A leucine on a helix of the target, a DUF2218 domain-containing protein from Actinomycetes, lay at the centre of the site occupied by a 63-residue minibinder. All structures and binding effects described here were predicted by computation, and none was measured.

Target sequence: MTFDIVALCREQPGPGAMLAAMRAAGAELRVNTIDEAQLIQLYHEDGRLMMTTEGARLVQVRGEVRRLLGFDEDVPHPVWWVETRAPGGDPEAEAAARRFTQALVTTSGGVSWSTR

Starting binder: MKVNMRFGPQPSYEKFLEDIRKHLEIKVLEVKEEPVSDNYKIVYLLFTDKDGDKYKVSALIKI

In silico complex, binder last:
């Protein structure tokens, strides 16, 4: 089972915001990217996968966030959606994903939503 | 943290670097450019942050 968390950003996170968020997730984490950063993986130094983040996508359809998440309170419109997953049952991985997402919201505006 | 990351299109090298510096205090170590077409080049940037972590990043830049 995964821990899922979404940054719902007012502005598209730029390169600097993404790098700062990766640093916030954990300075010791190793970064791997796939398909021109459409998929970003952060690994613990022991080799386990801590989180996977998909590249930001713009949600322009009114009501789509509510349809997908059941939640739209204080969500920007249109909104930049950055989805992150962490392994369930790994509190350290969950914390890294939360720090990553909070850093994005701090720099790019907006709110977050998570399964827990 | 060791980062090796390719970003999508950026408006210019100056804007790319400016965006990074909005959020990180960095020291640029190396810049390389590689043409990929008449309209685009790829710029590779090697830098460190204030804690000494290394970043290798690149971006497409419109010529």
């Amino acid at each position: 089972m995964t821990f899922d968390i979404v940054a719902l950003c007012r502005e598209q996170p730029g390169p600097g915001a993404m790098l700062a968020a990766m640093r916030a997730a954990g300075a010791e984490l190793r970064v791997n990217t796939i398909d021109e950063a459409q998929l970003i993986q952060l690994y613990h130094e022991d080799g386990r996968l801590m989180m996977t983040t998909e590249g930001a996508r713009l949600v322009q359809v009114r009501g789509e966030v509510r349809r997908l998440l059941g939640f739209d309170e204080d969500v920007p419109h249109p909104v930049w959606w950055v989805e992150t997953r962490a392994p369930g049952g790994d509190p350290e991985a969950e914390a890294a994903a939360r720090r990553f997402t909070q850093a994005l919201v701090t720099t790019s505006g907006g709110v977050s939503w998570s399964t827990r | 943290m060791k980062v090796n990351m390719r970003f999508g299109p950026q408006p210019s090298y100056e804007k790319f670097l400016e965006d990074i510096r909005k959020h990180l205090e960095i020291k640029v170590l190396e810049v390389k450019e590689e043409p990929v077409s008449d309209n685009y080049k790829i710029v590779y940037l090697l830098f460190t942050d204030k804690d000494g972590d290394k970043y290798k990043v690149s971006a497409l830049i419109k010529i």

That leucine, Leu19, was surrounded by binder Phe7, Ile20, Leu24, Tyr55 and Val57. Nearby, binder Asp49 and Asp51 formed salt bridges with target Arg23, while the binder's first strand rested against target Val31 and Thr33. Each variant was compared with the parent sequence, meaning the best design at that point.

The Gln10Trp swap left predicted binding essentially unchanged. Both side chains reached from a binder loop to target Pro15, so the larger aromatic surface apparently added little. Glutamine was retained.

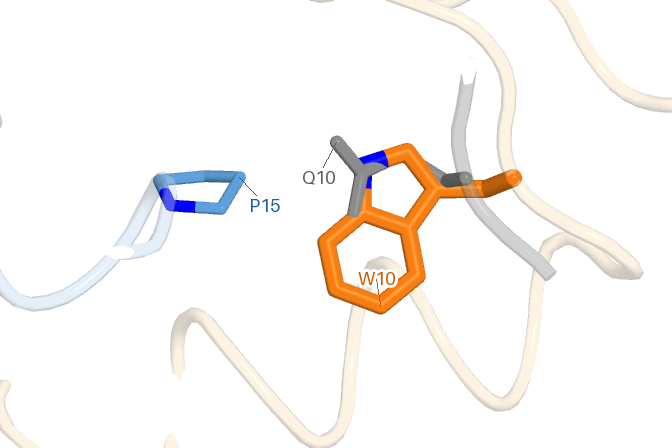
Gln10Trp beside target Pro15, with the old side chain in gray, the new one in orange and the target in blue. Here and below, any dashes link polar atoms that lie close in one sampled model; the text counts only contacts that most of the models share.

Met1Trp + Ile20Ser + Asp49Tyr was a far poorer predicted binder. In the binder helix, Ile20 had pressed against target Leu19, whereas serine only grazed Pro15 and Gly16. Tyr49 still met target Arg23 but could not form the salt bridge, and position 1 made no steady contact in either form. Either the hydrophobic or the electrostatic loss could have been responsible.

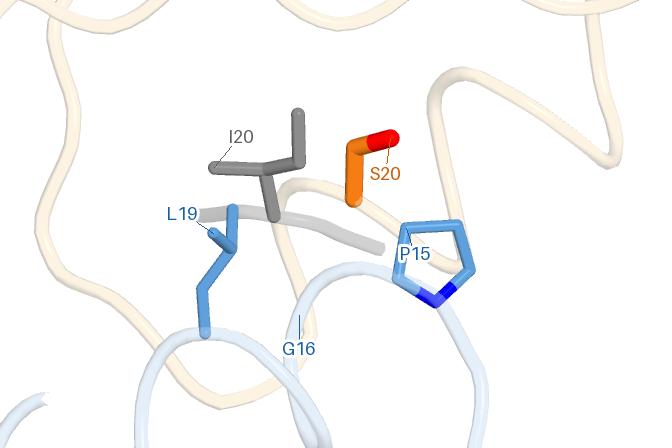
Ile20Ser with target Pro15, Gly16 and Leu19.

Lys2Tyr + His23Ala + Leu24Ala was predicted to impair binding severely, and the variant could not be placed reliably on the target. Binder His23 had lain against target Gly16, Ala17 and Thr107, and binder Leu24 against Leu19 and Ala20. Alanines were probably too short to cover this surface, although the swap at the lightly engaged Lys2 may have contributed.

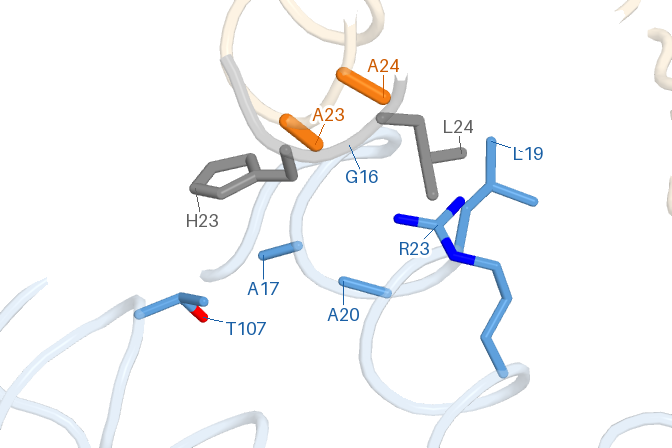
His23Ala and Leu24Ala with target Gly16, Ala17, Leu19, Ala20 and Thr107.

Gly8Asn gave a better predicted binder and became the parent sequence. Neither loop residue held a steady target contact, but binder Asn4 gained backbone hydrogen bonds to target Val31 and Thr33, while some packing on Leu19 and Ala20 was lost. Replacing a flexible glycine may have helped align the binder's first strand with the target's.

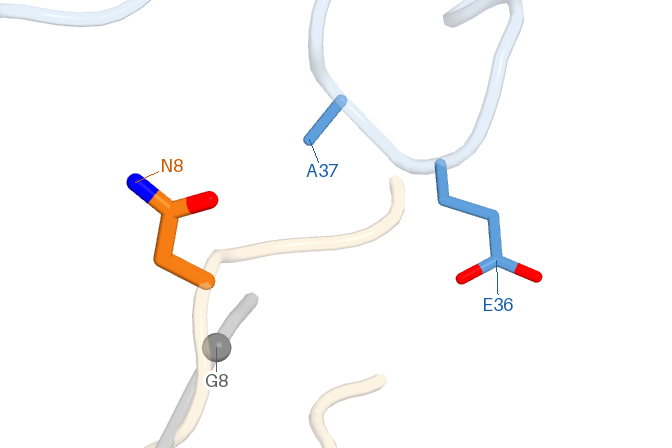
Gly8Asn near target Glu36 and Ala37.

With Met1Arg + Phe16Ala + Ile20Trp, predicted binding was greatly impaired and no dependable complex emerged. In the parent sequence, Met1 rested on target Met22, Arg23 and Leu29, Phe16 on target Pro15, and Ile20 on target Leu19. Added charge, a lost ring and extra bulk could each have disturbed this largely nonpolar fit.

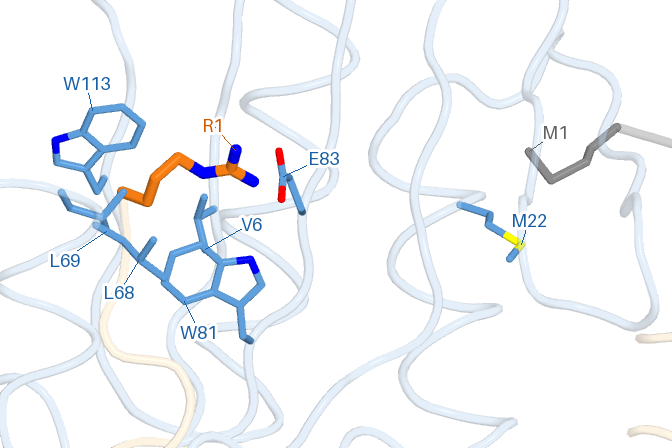
Met1Arg, overlaid on the parent's pose, with target residues including Met22, Leu68, Trp81 and Glu83.

Met5Ala was predicted to improve binding and was carried forward. Methionine had extended from the first strand to target Met22, Thr33 and Ile40, whereas alanine only brushed Thr33. Binder Phe7 now reached target Met22, and binder Lys2 no longer sat near the like charge of target Arg30. The smaller residue may have let its neighbours settle more favourably.

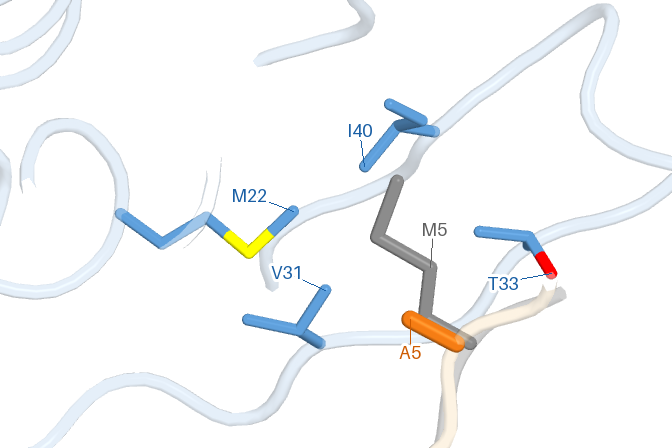
Met5Ala among target Met22, Val31, Thr33 and Ile40.

Phe7Tyr + Asp19Glu + Asp49Gly produced a much poorer predicted binder with an uncertain placement. The swaps added a hydroxyl to a ring lying among target Pro15, Met18, Leu19 and Met22, lengthened the side chain hydrogen-bonded to the backbone of target Gly16, and removed a partner of target Arg23. Each was plausibly costly, but their effects could not be separated.

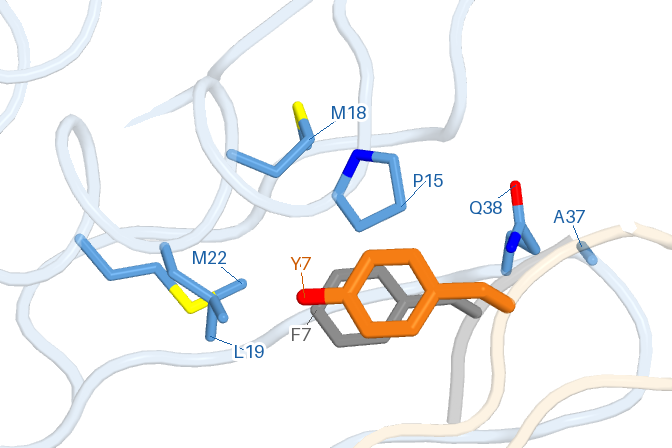
Phe7Tyr with target Pro15, Met18, Leu19 and Met22.

Lys15Glu + Ser37Asn + Asn39Lys was a better predicted binder, and all three swaps entered the parent sequence. These positions, in the binder's helix, second strand and a loop respectively, had no steady target contact before or after. The contacts therefore did not explain the gain.

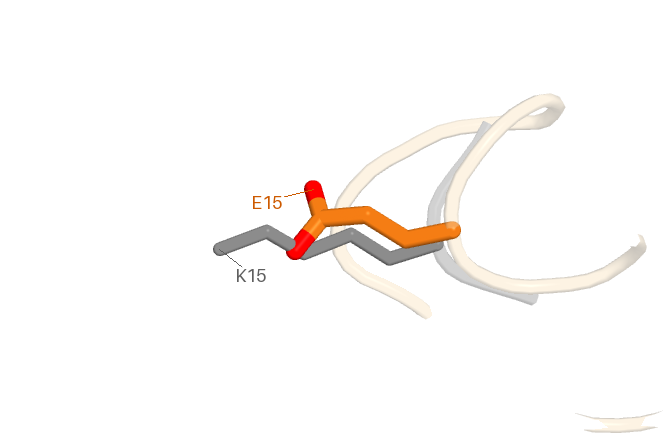
Lys15Glu, with no target residue close enough to be drawn.

Lys2Met was predicted to impair binding. Near the binder's amino terminus, lysine had by now formed hydrogen bonds to the backbone of target Gly26, Ala27 and Leu29. Methionine kept only the main-chain bond to target Val31. A positive, polar side chain probably suited the carbonyls of this target loop better than a nonpolar one.

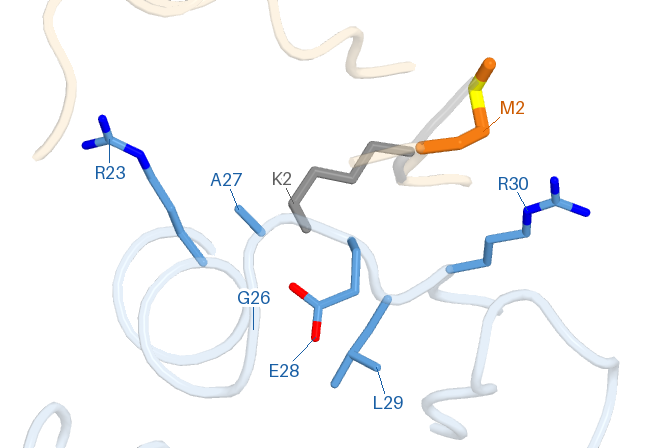
Lys2Met beside target Gly26, Ala27, Glu28 and Leu29.

The Gln10Ile variant was a far poorer predicted binder. Isoleucine touched target Pro15 just as glutamine and tryptophan had, leaving no explanation in the contacts. Its branching at the beta carbon, absent from the other two, may have been awkward for the binder loop.

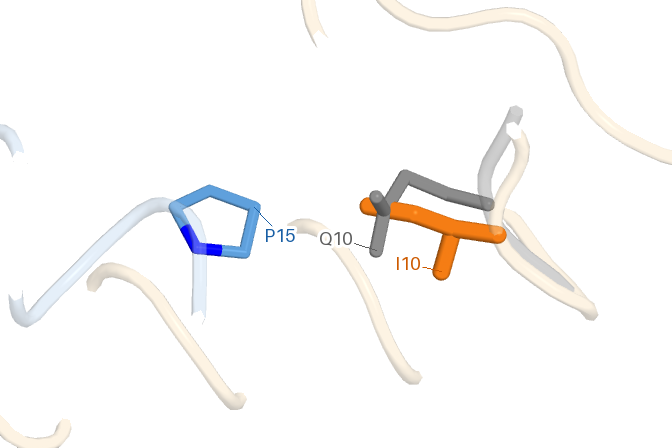
Gln10Ile next to target Pro15.

Lys2Arg made no appreciable difference to predicted binding, and lysine stayed. Like methionine, arginine kept the main-chain bond to target Val31 and lost the bonds to Gly26, Ala27 and Leu29. The comparison suggested that positive charge mattered more here than those particular hydrogen bonds.

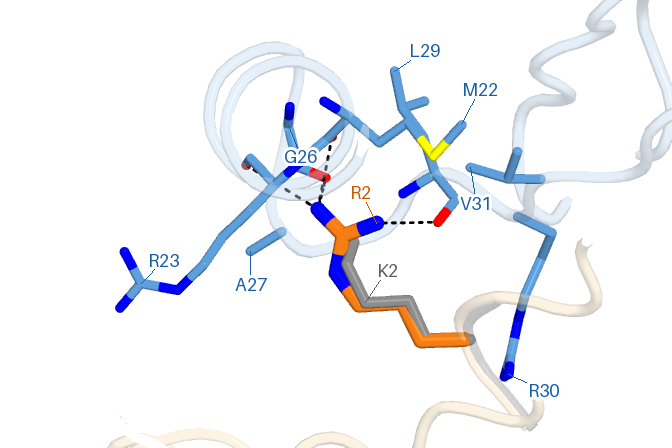
Lys2Arg with target Gly26, Ala27, Leu29 and Val31.

Val3Ala + Asp19Gln + Asp51Gln sharply impaired predicted binding, leaving no trustworthy model of the complex. Binder Val3 had covered target Val31, Asp19 had bonded to the backbone of target Gly16, and Asp51 had paired with target Arg23. Negative charge generally suits both the start of a helix and an arginine, so neutral amides may have served less well, alongside the shortened strand residue.

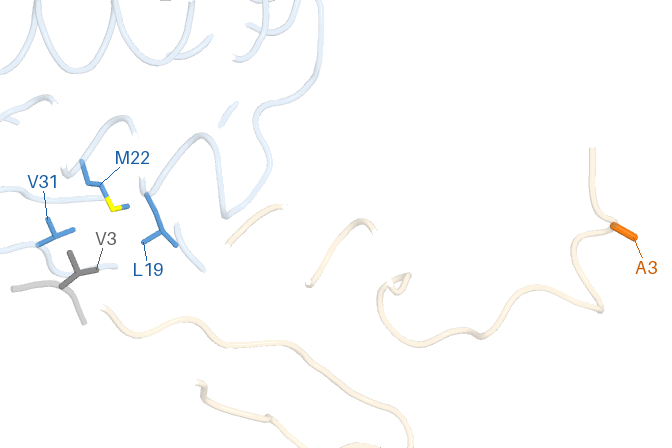
Val3Ala, overlaid on the parent's pose, with target Leu19, Met22 and Val31.

His23Met yielded a much poorer predicted binder whose position on the target was unresolved. From the binder helix, histidine had fitted against target Gly16, Ala17 and Thr107. This single swap isolated the position's importance, and suggested that a flat, polar ring matched these small residues better than a flexible thioether.

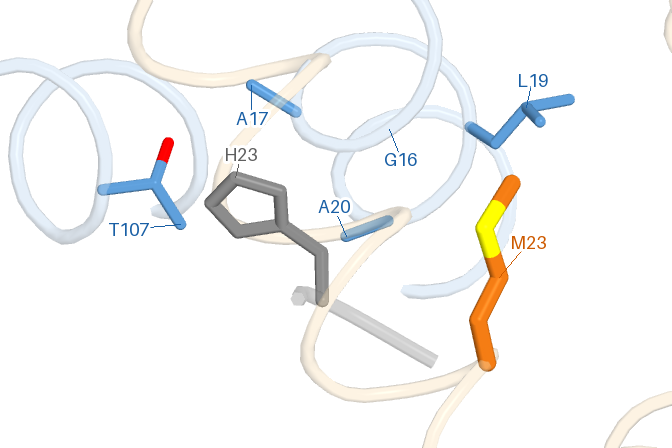
His23Met, overlaid on the parent's pose, with target Gly16, Ala17 and Thr107.

Arg6Asn + Asp19Ile + Leu60Tyr was predicted to impair binding greatly, and no reliable arrangement was found. Binder Arg6 had lain along target Glu36, which binder Leu60 only skimmed. Isoleucine at position 19 could not accept the hydrogen bond from target Gly16, a plausible cost that could not be distinguished from the other swaps.

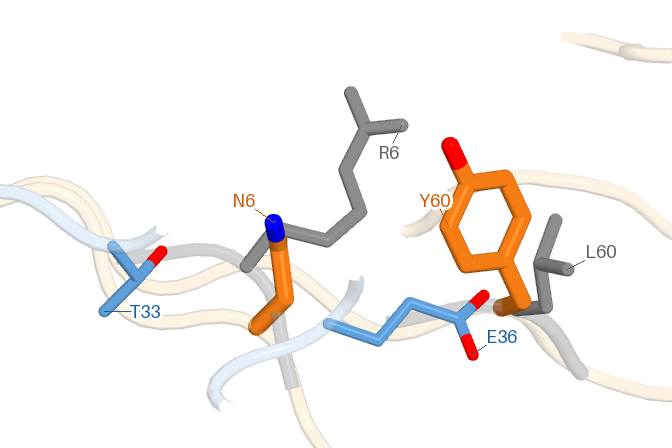
Arg6Asn and Leu60Tyr, overlaid on the parent's pose, with target Thr33 and Glu36.

Arg6Met + Ile20Thr + Lys50Arg was also a far poorer predicted binder. Met6 preserved the backbone bonds to target Thr33 and Ala37 but lost the contact with Glu36, and Thr20 scarcely reached target Leu19. Position 50 remained marginal to target Arg23, making the first two swaps the likelier causes.

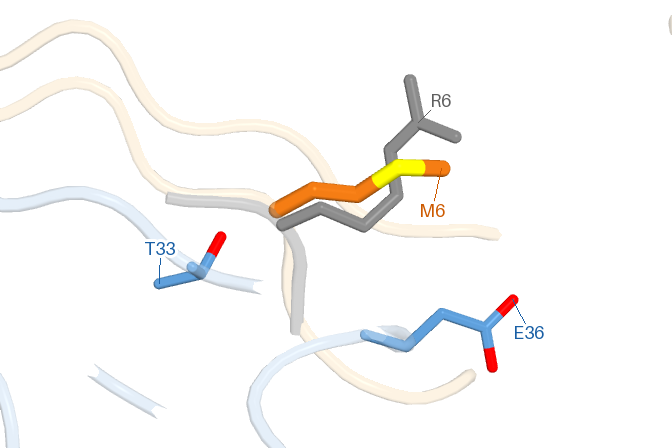
Arg6Met beside target Thr33 and Glu36.

After Asp53Leu, predicted binding was about the same, and the swap was not kept. Leucine on the fourth strand settled against target Ala27, which aspartate had only grazed, and binder Met1 also gained contact there. Extra packing at this edge apparently offered little net benefit.

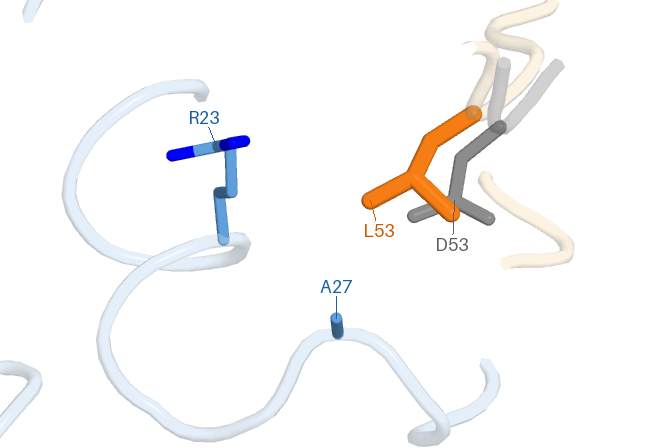
Asp53Leu with target Arg23 and Ala27.

Pro9Asp gave a poorer predicted binder. Proline had lightly touched target Glu36, whereas aspartate made no steady contact, and the backbone bond between binder Arg6 and target Ala37 disappeared. A loosened binder loop or repulsion from Glu36 could have accounted for this.

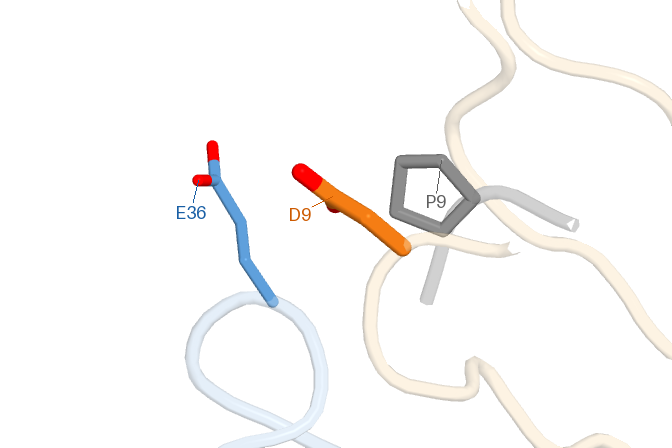
Pro9Asp near target Glu36.

Ala5Glu + Phe7Val + Leu24Tyr was predicted to impair binding severely, with no credible bound pose. The swaps introduced charge where Ala5 met target Thr33, removed the ring spanning target Pro15 and Leu19, and enlarged the residue on target Leu19 and Ala20. Any of these might have spoiled the fit.

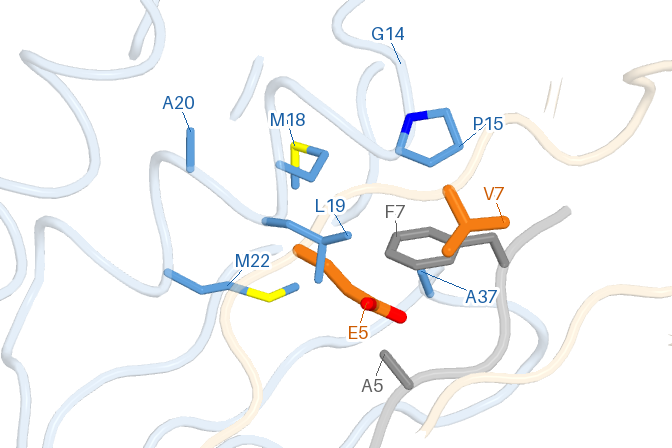
Phe7Val and Ala5Glu, overlaid on the parent's pose, with target Pro15, Met18, Leu19 and Met22.

The best design overall carried Met5Ala + Gly8Asn + Lys15Glu + Ser37Asn + Asn39Lys. It was a far better predicted binder than the starting design, and its interface was modelled with confidence.

Final binder: MKVNARFNPQPSYEEFLEDIRKHLEIKVLEVKEEPVNDKYKIVYLLFTDKDGDKYKVSALIKI

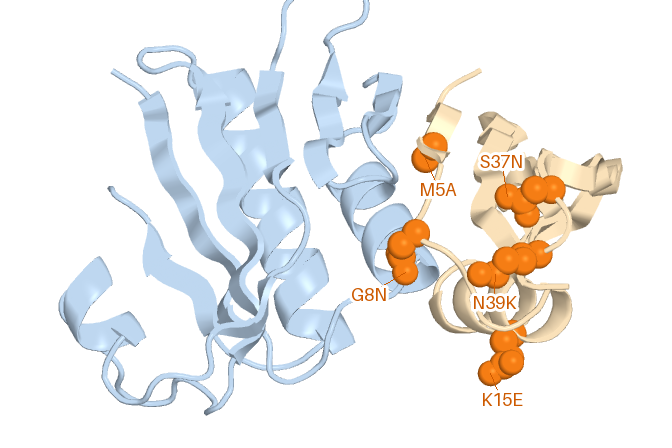
The final complex, with the target in pale blue, the binder in pale orange and the side chains that differ from the start as orange spheres.

Taken together, the predictions favoured hydrophobic cover for target Pro15 and Leu19, supplied by binder Phe7, Phe16, Ile20, Leu24, Tyr55 and Val57. Around this patch they favoured His23 against target Gly16, Ala17 and Thr107, Asp19 at the start of the target helix, and acidic residues at positions 49 and 51 facing target Arg23. Only His23 among these was tested alone, and the case for the others rested on combined swaps or modelled contacts.

Along the target strand, the predictions favoured backbone pairing, with a positive side chain at binder position 2, a small one at 5, asparagine over glycine at 8 and proline over aspartate at 9. The swaps to avoid were methionine at 2 or 23, isoleucine at 10, and combinations that reshaped the hydrophobic patch or removed its flanking carboxylates. Added nonpolar surface at 10 or 53 brought no advantage, and the predicted gains came instead from trimming one interface side chain and changing residues with no steady target contact.